User: The target is an SDR family NAD(P)-dependent oxidoreductase.

Target sequence: MDIAGSVALVTGGASGLGAATVRTLFDAGASVVILDLPSSSRSALADELNETAATADSSQAGPASGGTGGTRKSAVFAPADVTNEAEVQDAVDAAVRLGPLRIVVNCAGIATPGKVLGREGILPLEAFNRVVQVNLLGTFNVLRLAAAAMVATEPAITELGGPERGVIINTASVAAFEGQIGQPAYAASKGAVAAMTLPIARELARSLVRVVTIAPGIFETPMMAGLPQEAQDSLGAQVPHPSRLGRPQEYARLVAHIVDNAMLNGETIRLDGAIRMGPK

Starting minibinder: MTKEEKEKYDAEYKEALEAAKTMNAKEQGKYVKKHLRKEMQENAKKKGLPTEYSDDQIANAAFAMQNLFDNGDEGRPPVVKPLAEAGDN

Predicted starting complex, target first:
Amino acid sequence: MDIAGSVALVTGGASGLGAATVRTLFDAGASVVILDLPSSSRSALADELNETAATADSSQAGPASGGTGGTRKSAVFAPADVTNEAEVQDAVDAAVRLGPLRIVVNCAGIATPGKVLGREGILPLEAFNRVVQVNLLGTFNVLRLAAAAMVATEPAITELGGPERGVIINTASVAAFEGQIGQPAYAASKGAVAAMTLPIARELARSLVRVVTIAPGIFETPMMAGLPQEAQDSLGAQVPHPSRLGRPQEYARLVAHIVDNAMLNGETIRLDGAIRMGPK
Amino acid sequence: MTKEEKEKYDAEYKEALEAAKTMNAKEQGKYVKKHLRKEMQENAKKKGLPTEYSDDQIANAAFAMQNLFDNGDEGRPPVVKPLAEAGDN
């Protein structure tokens, strides 16, 4: 399916893997809705992308700029909590106003650790549940509302891939498979995201909507960049090859390839440099 | 590091160790996270990066530090100068 002329909705899209995904899809010709928690700093990416697009159009004034005729790609910030049904519906509606919603990438999540029996006592059930709510219910909430919008569109047709209405890309983790001590909630939530991929892909197949999950290894994120350098080096050294942290752009490249490759459906793809996480 | 800087660091470290001895596990966790947040903000500032961190990010960072540096379940001491002075980066 072509990225150019599509609308993409990216959750957690203001930072980390989500921001790299937003940039990659926008540069490839998609309009983007950046879904993230409200703040003044989180709207800056949309402004930057729109300014970049406006500058490019100014320098292309004349016959060349009119060659495609019509709608220009744009970026919109949609403040929302992924667990809030009305706020997510508003973000989906914003995407539909931009054009055909074709691409959804669920990058929003939390990784709050907690041992079953920790120094502060028994892990509170609500602490476990909060991780499950954001990672699992939040992913499903965006998926279900976006899928309804995708199904209402006419198929986009490519020569190689044929007719498609959309693709939904979820984010699991390698912790779904090799969870560490202190990650029972995170591992459970990401395991459930991975597990729901195939049944939802099978349900939506009649509607020409694909569902694929990416399970990242250890990536350069804002949290990682704040750690002492020796901690970052130690984590990167655990990756067999390339022996470093994954880069957000590498995640975004796989997203773009999944969009482009119609035969990728109902699968969880590890993107991890062959890491297998030890117990700690 | 100058003699004055090292003396200040050593004094702050001793004070933090004494404060932690009077804390229960919940209080120690909050104290460690507060000081880790400050260290992470300084590291991000040195790199010209955003210095805002959510409580979730700080909790995850504290956990990662505990696992990497063999601080056990007791966590990282509240004010710890990196053992390698050159490792501020």

All structures and binding changes here are computed predictions, not measurements. What does M40L do to the binder?

Reply: It is predicted to bind worse. Met40, in binder helix 2, rests against target Met223 and Gly226. Shorter, branched leucine may fit there less well, but this design cannot be placed reliably.

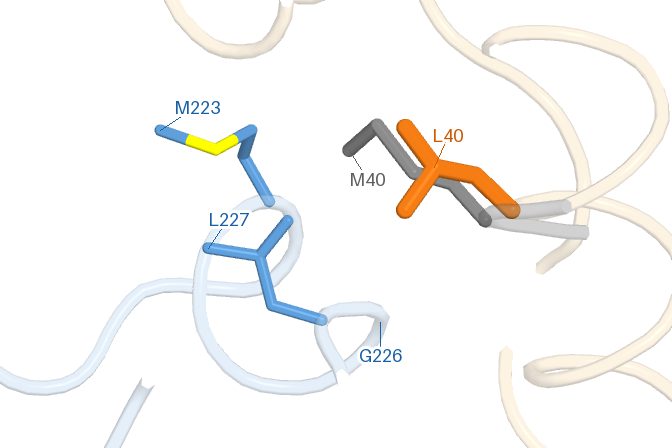
M40L near target Met223, Gly226 and Leu227, with the old side chain gray, the new one orange and the target's residues blue. Throughout, dashed lines are the polar contacts of just the one model drawn; the discussion ignores those that don't recur across predictions.

User: What about L83F?

Reply: It ranks far better and becomes the baseline. In helix 4, Leu83 has no consistent target contact, and phenylalanine only grazes target Arg119. The binder shifts and its Asn71 gains a hydrogen bond to the target's Lys280 backbone, so the benefit may be indirect.

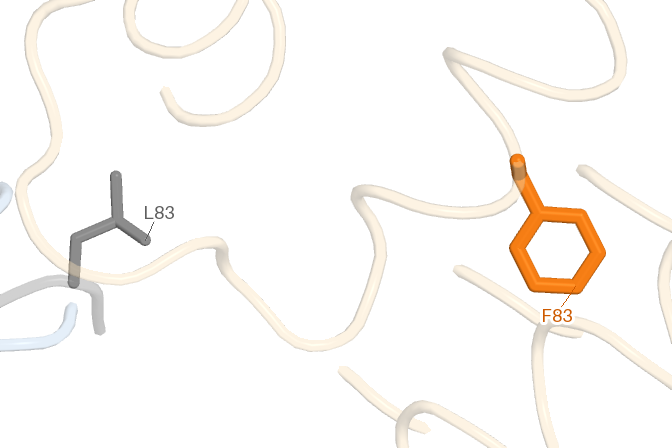
L83F, with the old binder laid onto the new pose.

User: And N43Y with K47H?

Reply: Predicted binding is greatly reduced. In helix 2, Asn43 and Lys47 hydrogen-bond to the target backbone at Gly226 and Ala225, respectively. Rings may be unable to reproduce that geometry, though the new pose is uncertain.

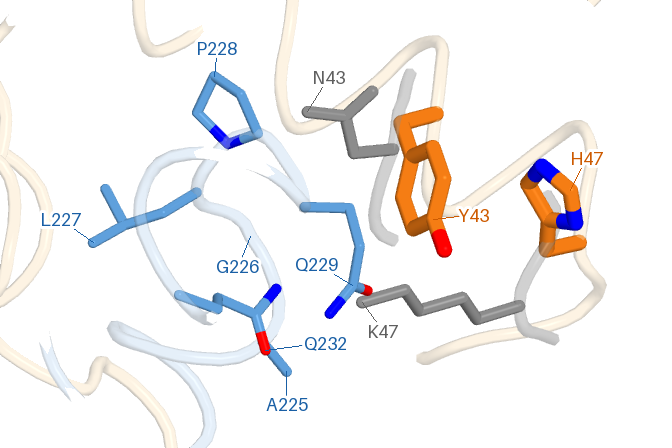
N43Y and K47H laid onto the earlier pose, near target Ala225 and Gly226.

User: How do E52Q and L68W fare?

Reply: They give a poorer predicted binder. Loop residue 52 loses its hydrogen bond to target Ser41. In helix 3, tryptophan reaches target Glu230 and hydrogen-bonds to Ser234, but gives up leucine's hydrophobic contact with Leu235. Either loss could matter.

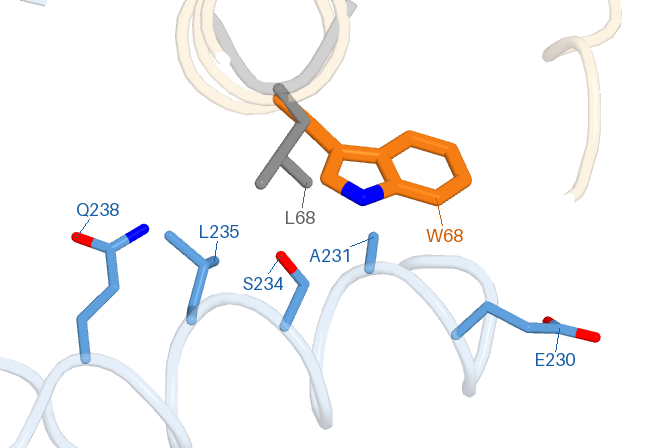
L68W beside target Glu230, Ala231, Ser234 and Leu235.

User: What about K47Y, F63T, M65L and L68Y together?

Reply: The design ranks far worse, with no dependable pose. In the baseline, Lys47 bonds to the target backbone, Phe63 covers target Pro113 and Ile181 through Gln183, and Met65 and Leu68 meet the target surface between Leu227 and Leu235. Small, polar threonine probably cannot replace that ring, but no mutation is isolated.

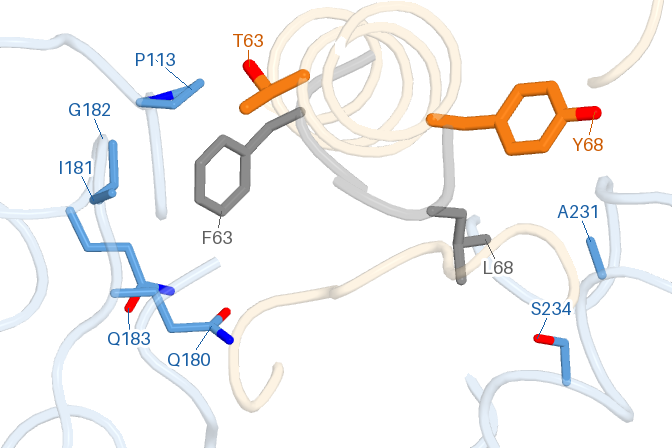
F63T and L68Y with target Pro113, Ile181, Ala231 and Ser234.

User: And K26N with M65V?

Reply: Predicted binding is reduced. In helix 2, Lys26 leans on target Glu120, which asparagine hardly reaches. Met65 contacts target Leu227, Pro228 and Ala231, while valine only skims Leu227. Both replacements may be too short.

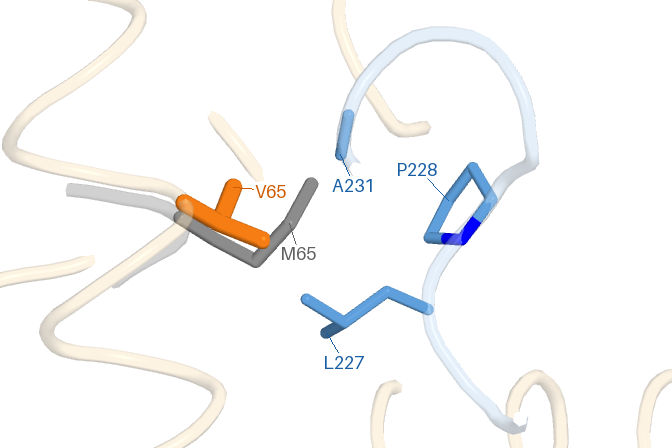
M65V near target Leu227, Pro228 and Ala231.

User: What happens with Y53L and D56T?

Reply: This design is predicted to bind far worse. The binder's loop residue Tyr53 hydrogen-bonds to the target's Pro222 backbone, and Asp56, in helix 3, to target Ala111 and Thr112. Removing the tyrosine hydroxyl and the carboxylate may undo these bonds, though the resulting pose is unclear.

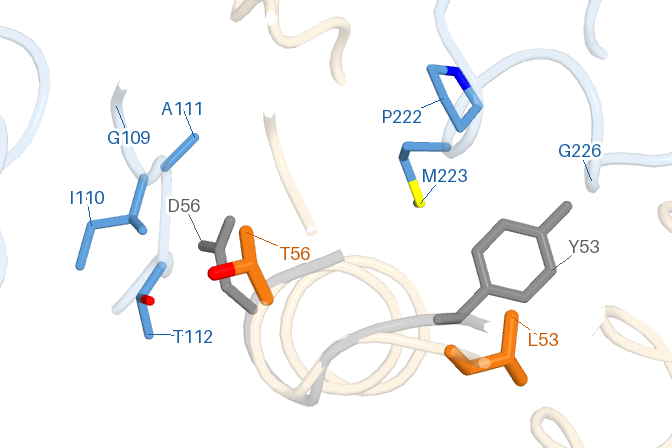
D56T and Y53L near target Ala111, Thr112 and Pro222.

User: And N43D with Y53Q?

Reply: It ranks far worse and cannot be positioned with confidence. Unlike Asn43, aspartate cannot donate a side-chain hydrogen bond to the target's Gly226 backbone, and glutamine may fall short of target Pro222. Either could explain the drop.

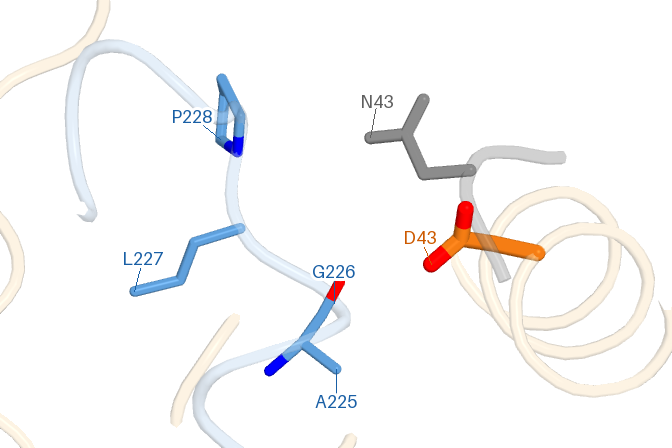
N43D beside target Ala225, Gly226 and Leu227.

User: What do Q57E and A64I do?

Reply: Predicted binding is improved, and both helix 3 mutations join the baseline. Residue 57 stays against target Met223. Ala64 only brushes target Leu227, whereas isoleucine reaches Met223, Met224 and Leu235, plausibly filling hydrophobic space. Binder Asp56 also gains a salt bridge to target Arg130, although it and Tyr53 lose their bonds to the target backbone. Neither mutation can take sole credit.

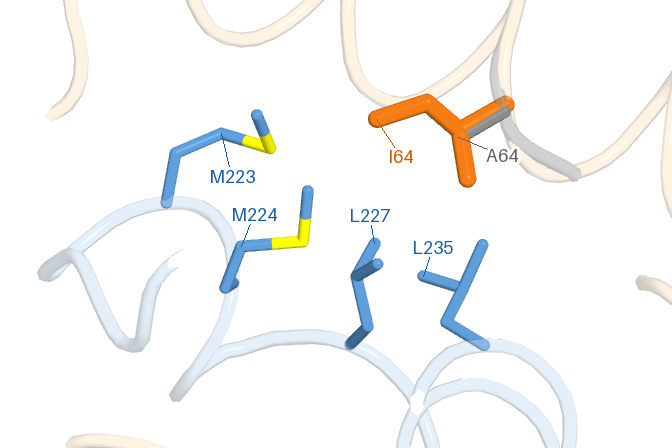
A64I among target Met223, Met224, Leu227 and Leu235.

User: How about D56L and M65F?

Reply: They make a far poorer predicted binder. Leu56 still touches target Ile110 and Thr112 but loses the Thr112 hydrogen bond and Arg130 salt bridge. Binder Gln28 also loses its bond to target Arg119. Phe65 keeps methionine's partners, so the polar losses seem the likelier cause.

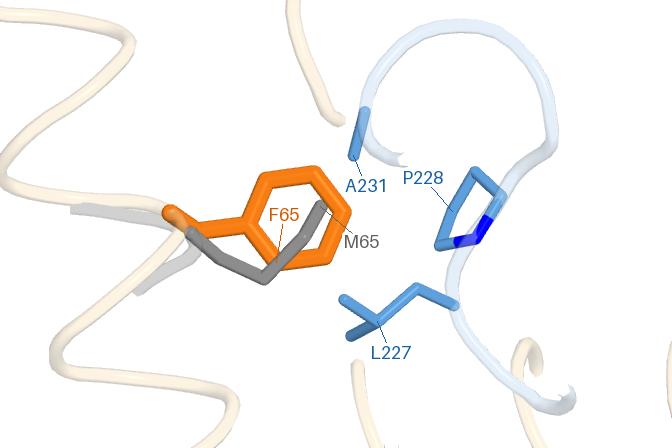
M65F beside target Leu227, Pro228 and Ala231.

User: And E57D with D73E?

Reply: Predicted binding is essentially unchanged, so the baseline stays. Residue 57 still meets target Met223, and loop residue 73 swaps a backbone hydrogen bond to target Ser234 for a side-chain one. Both keep their charge and partners, which may explain the tolerance.

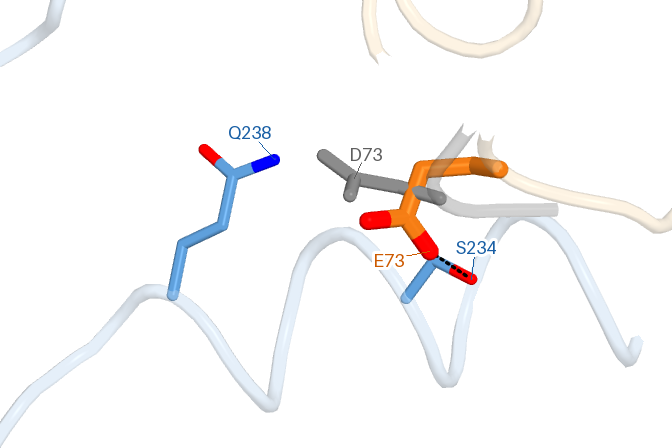
D73E near target Ser234 and Gln238.

User: What about F63Y, L68M, D73F and R76M?

Reply: This design ranks better and becomes the baseline. Tyr63 keeps the ring's contacts and adds a hydrogen bond to the target's Ile181 backbone, while Met68 retains target Ala231 and Leu235. Phe73 trades a backbone hydrogen bond for packing against target Glu230, Ala231 and Ser234. Loop residue 76 leaves target Pro228, which binder Pro77 now meets, and binder Lys47 gains a bond to target Gln229. Together these apparently outweigh some lost packing at binder Ile64.

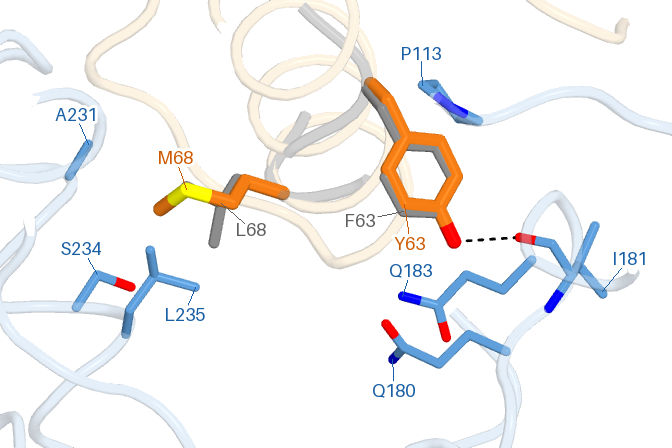
F63Y and L68M with target Pro113, Ile181, Ala231 and Leu235.

User: And Y63F with N67S?

Reply: It ranks about the same and is not kept. The ring retains its packing without the bond to target Ile181. Ser67 scarcely reaches target Lys280, which Asn67 contacts, and binder Asp70 loses its salt bridge there. This suggests the ring matters more than these polar contacts.

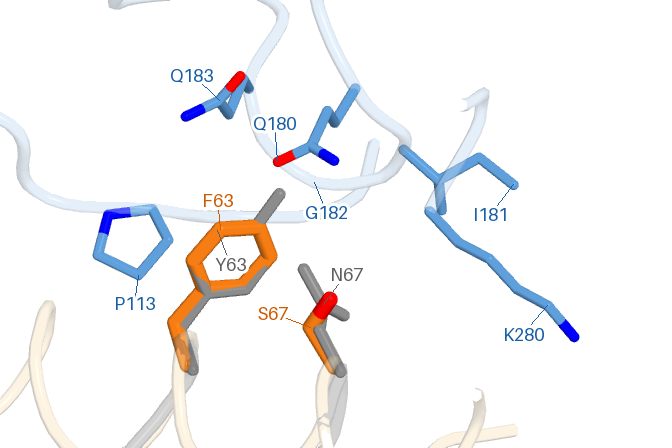
Y63F and N67S near target Pro113, Ile181 and Lys280.

User: What do L49I and F83N do?

Reply: Predicted binding is sharply reduced. Loop residue 49 stays in marginal contact near target Ala225, and Asn83 gains a backbone hydrogen bond to target Arg119, so local contacts do not explain it. Binder Lys47, Asp70 and Pro77 lose interactions elsewhere. Phe83 may support the overall pose, though L49I could contribute to the drop.

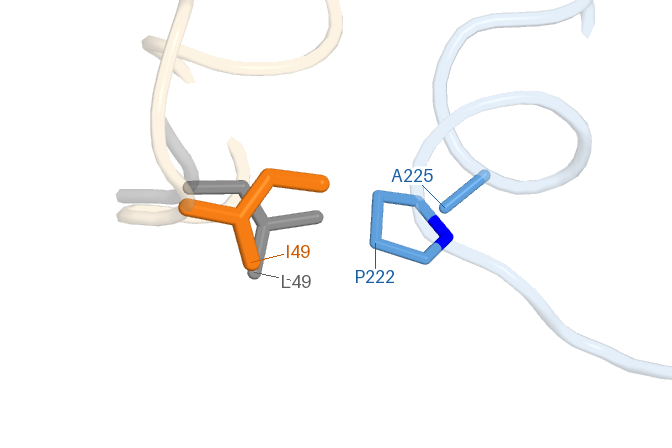
L49I beside target Pro222 and Ala225.

User: How does Q28M fare?

Reply: Predicted binding is about unchanged, and the baseline stands. Gln28, in helix 2, hydrogen-bonds to target Arg119, which methionine merely brushes. That bond appears dispensable.

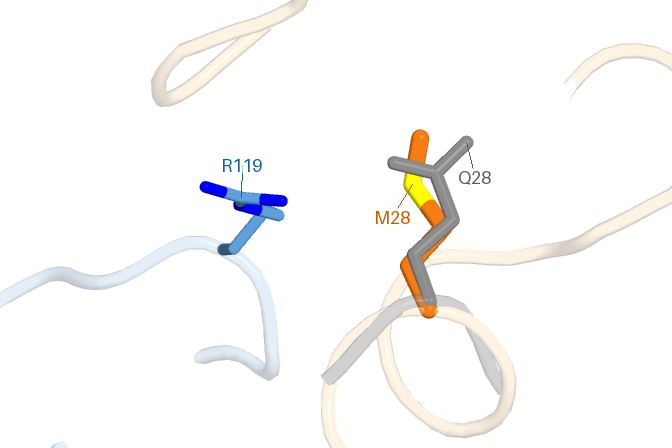
Q28M beside target Arg119.

User: And A59F with N60E?

Reply: The pair ranks roughly level with the baseline and is not kept. In helix 3, Phe59 meets target Thr112 and Pro113 more fully than alanine, and residue 60 keeps target Ala111 while adding Met223. Binder Lys26 loses contact with target Glu120, perhaps offsetting the gains.

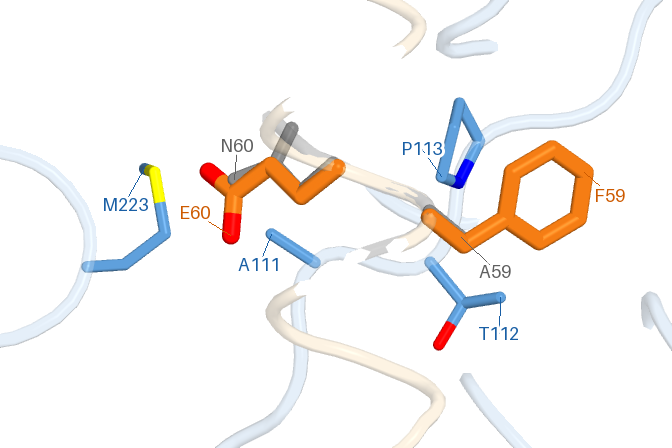
N60E and A59F near target Ala111, Thr112, Pro113 and Met223.

User: Which design ranks best overall?

Reply: The one carrying L83F, Q57E, A64I, F63Y, L68M, D73F and R76M. It is predicted to bind far better than the start, with a confidently modelled interface.

Its sequence: MTKEEKEKYDAEYKEALEAAKTMNAKEQGKYVKKHLRKEMQENAKKKGLPTEYSDDEIANAAYIMQNMFDNGFEGMPPVVKPFAEAGDN

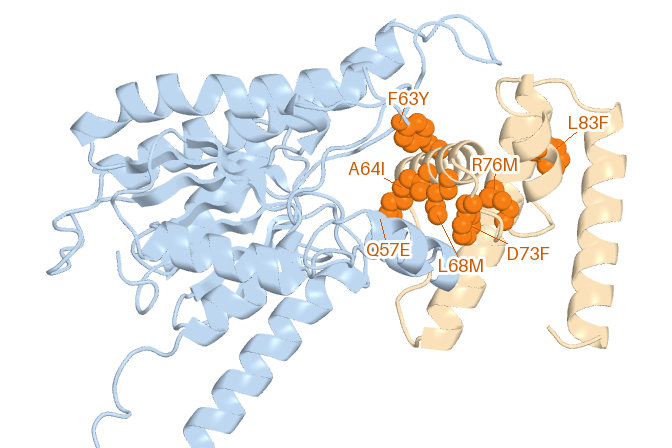
The final complex, with the target pale blue, the binder pale orange and side chains that differ from the start as orange spheres.

User: What does this target want from a binder?

Reply: The predictions favor a hydrophobic face on helix 3: an aromatic ring at 63 against target Pro113 and Ile181, and Ile64, Met65 and methionine or leucine at 68 over the target's Met223 to Leu235 region, flanked by binder Met40 and Phe73. Around it, they favor hydrogen-bond donors at binder positions 43 and 47 for the target backbone, tyrosine at 53, and aspartate at 56 for target Thr112 and Arg130. They strongly favor binder Phe83 despite its minimal contact.

They disfavor leucine at 40 and designs that replace those polar anchors, shorten Met65 or put large rings at 68, although most of that evidence comes from combined mutations.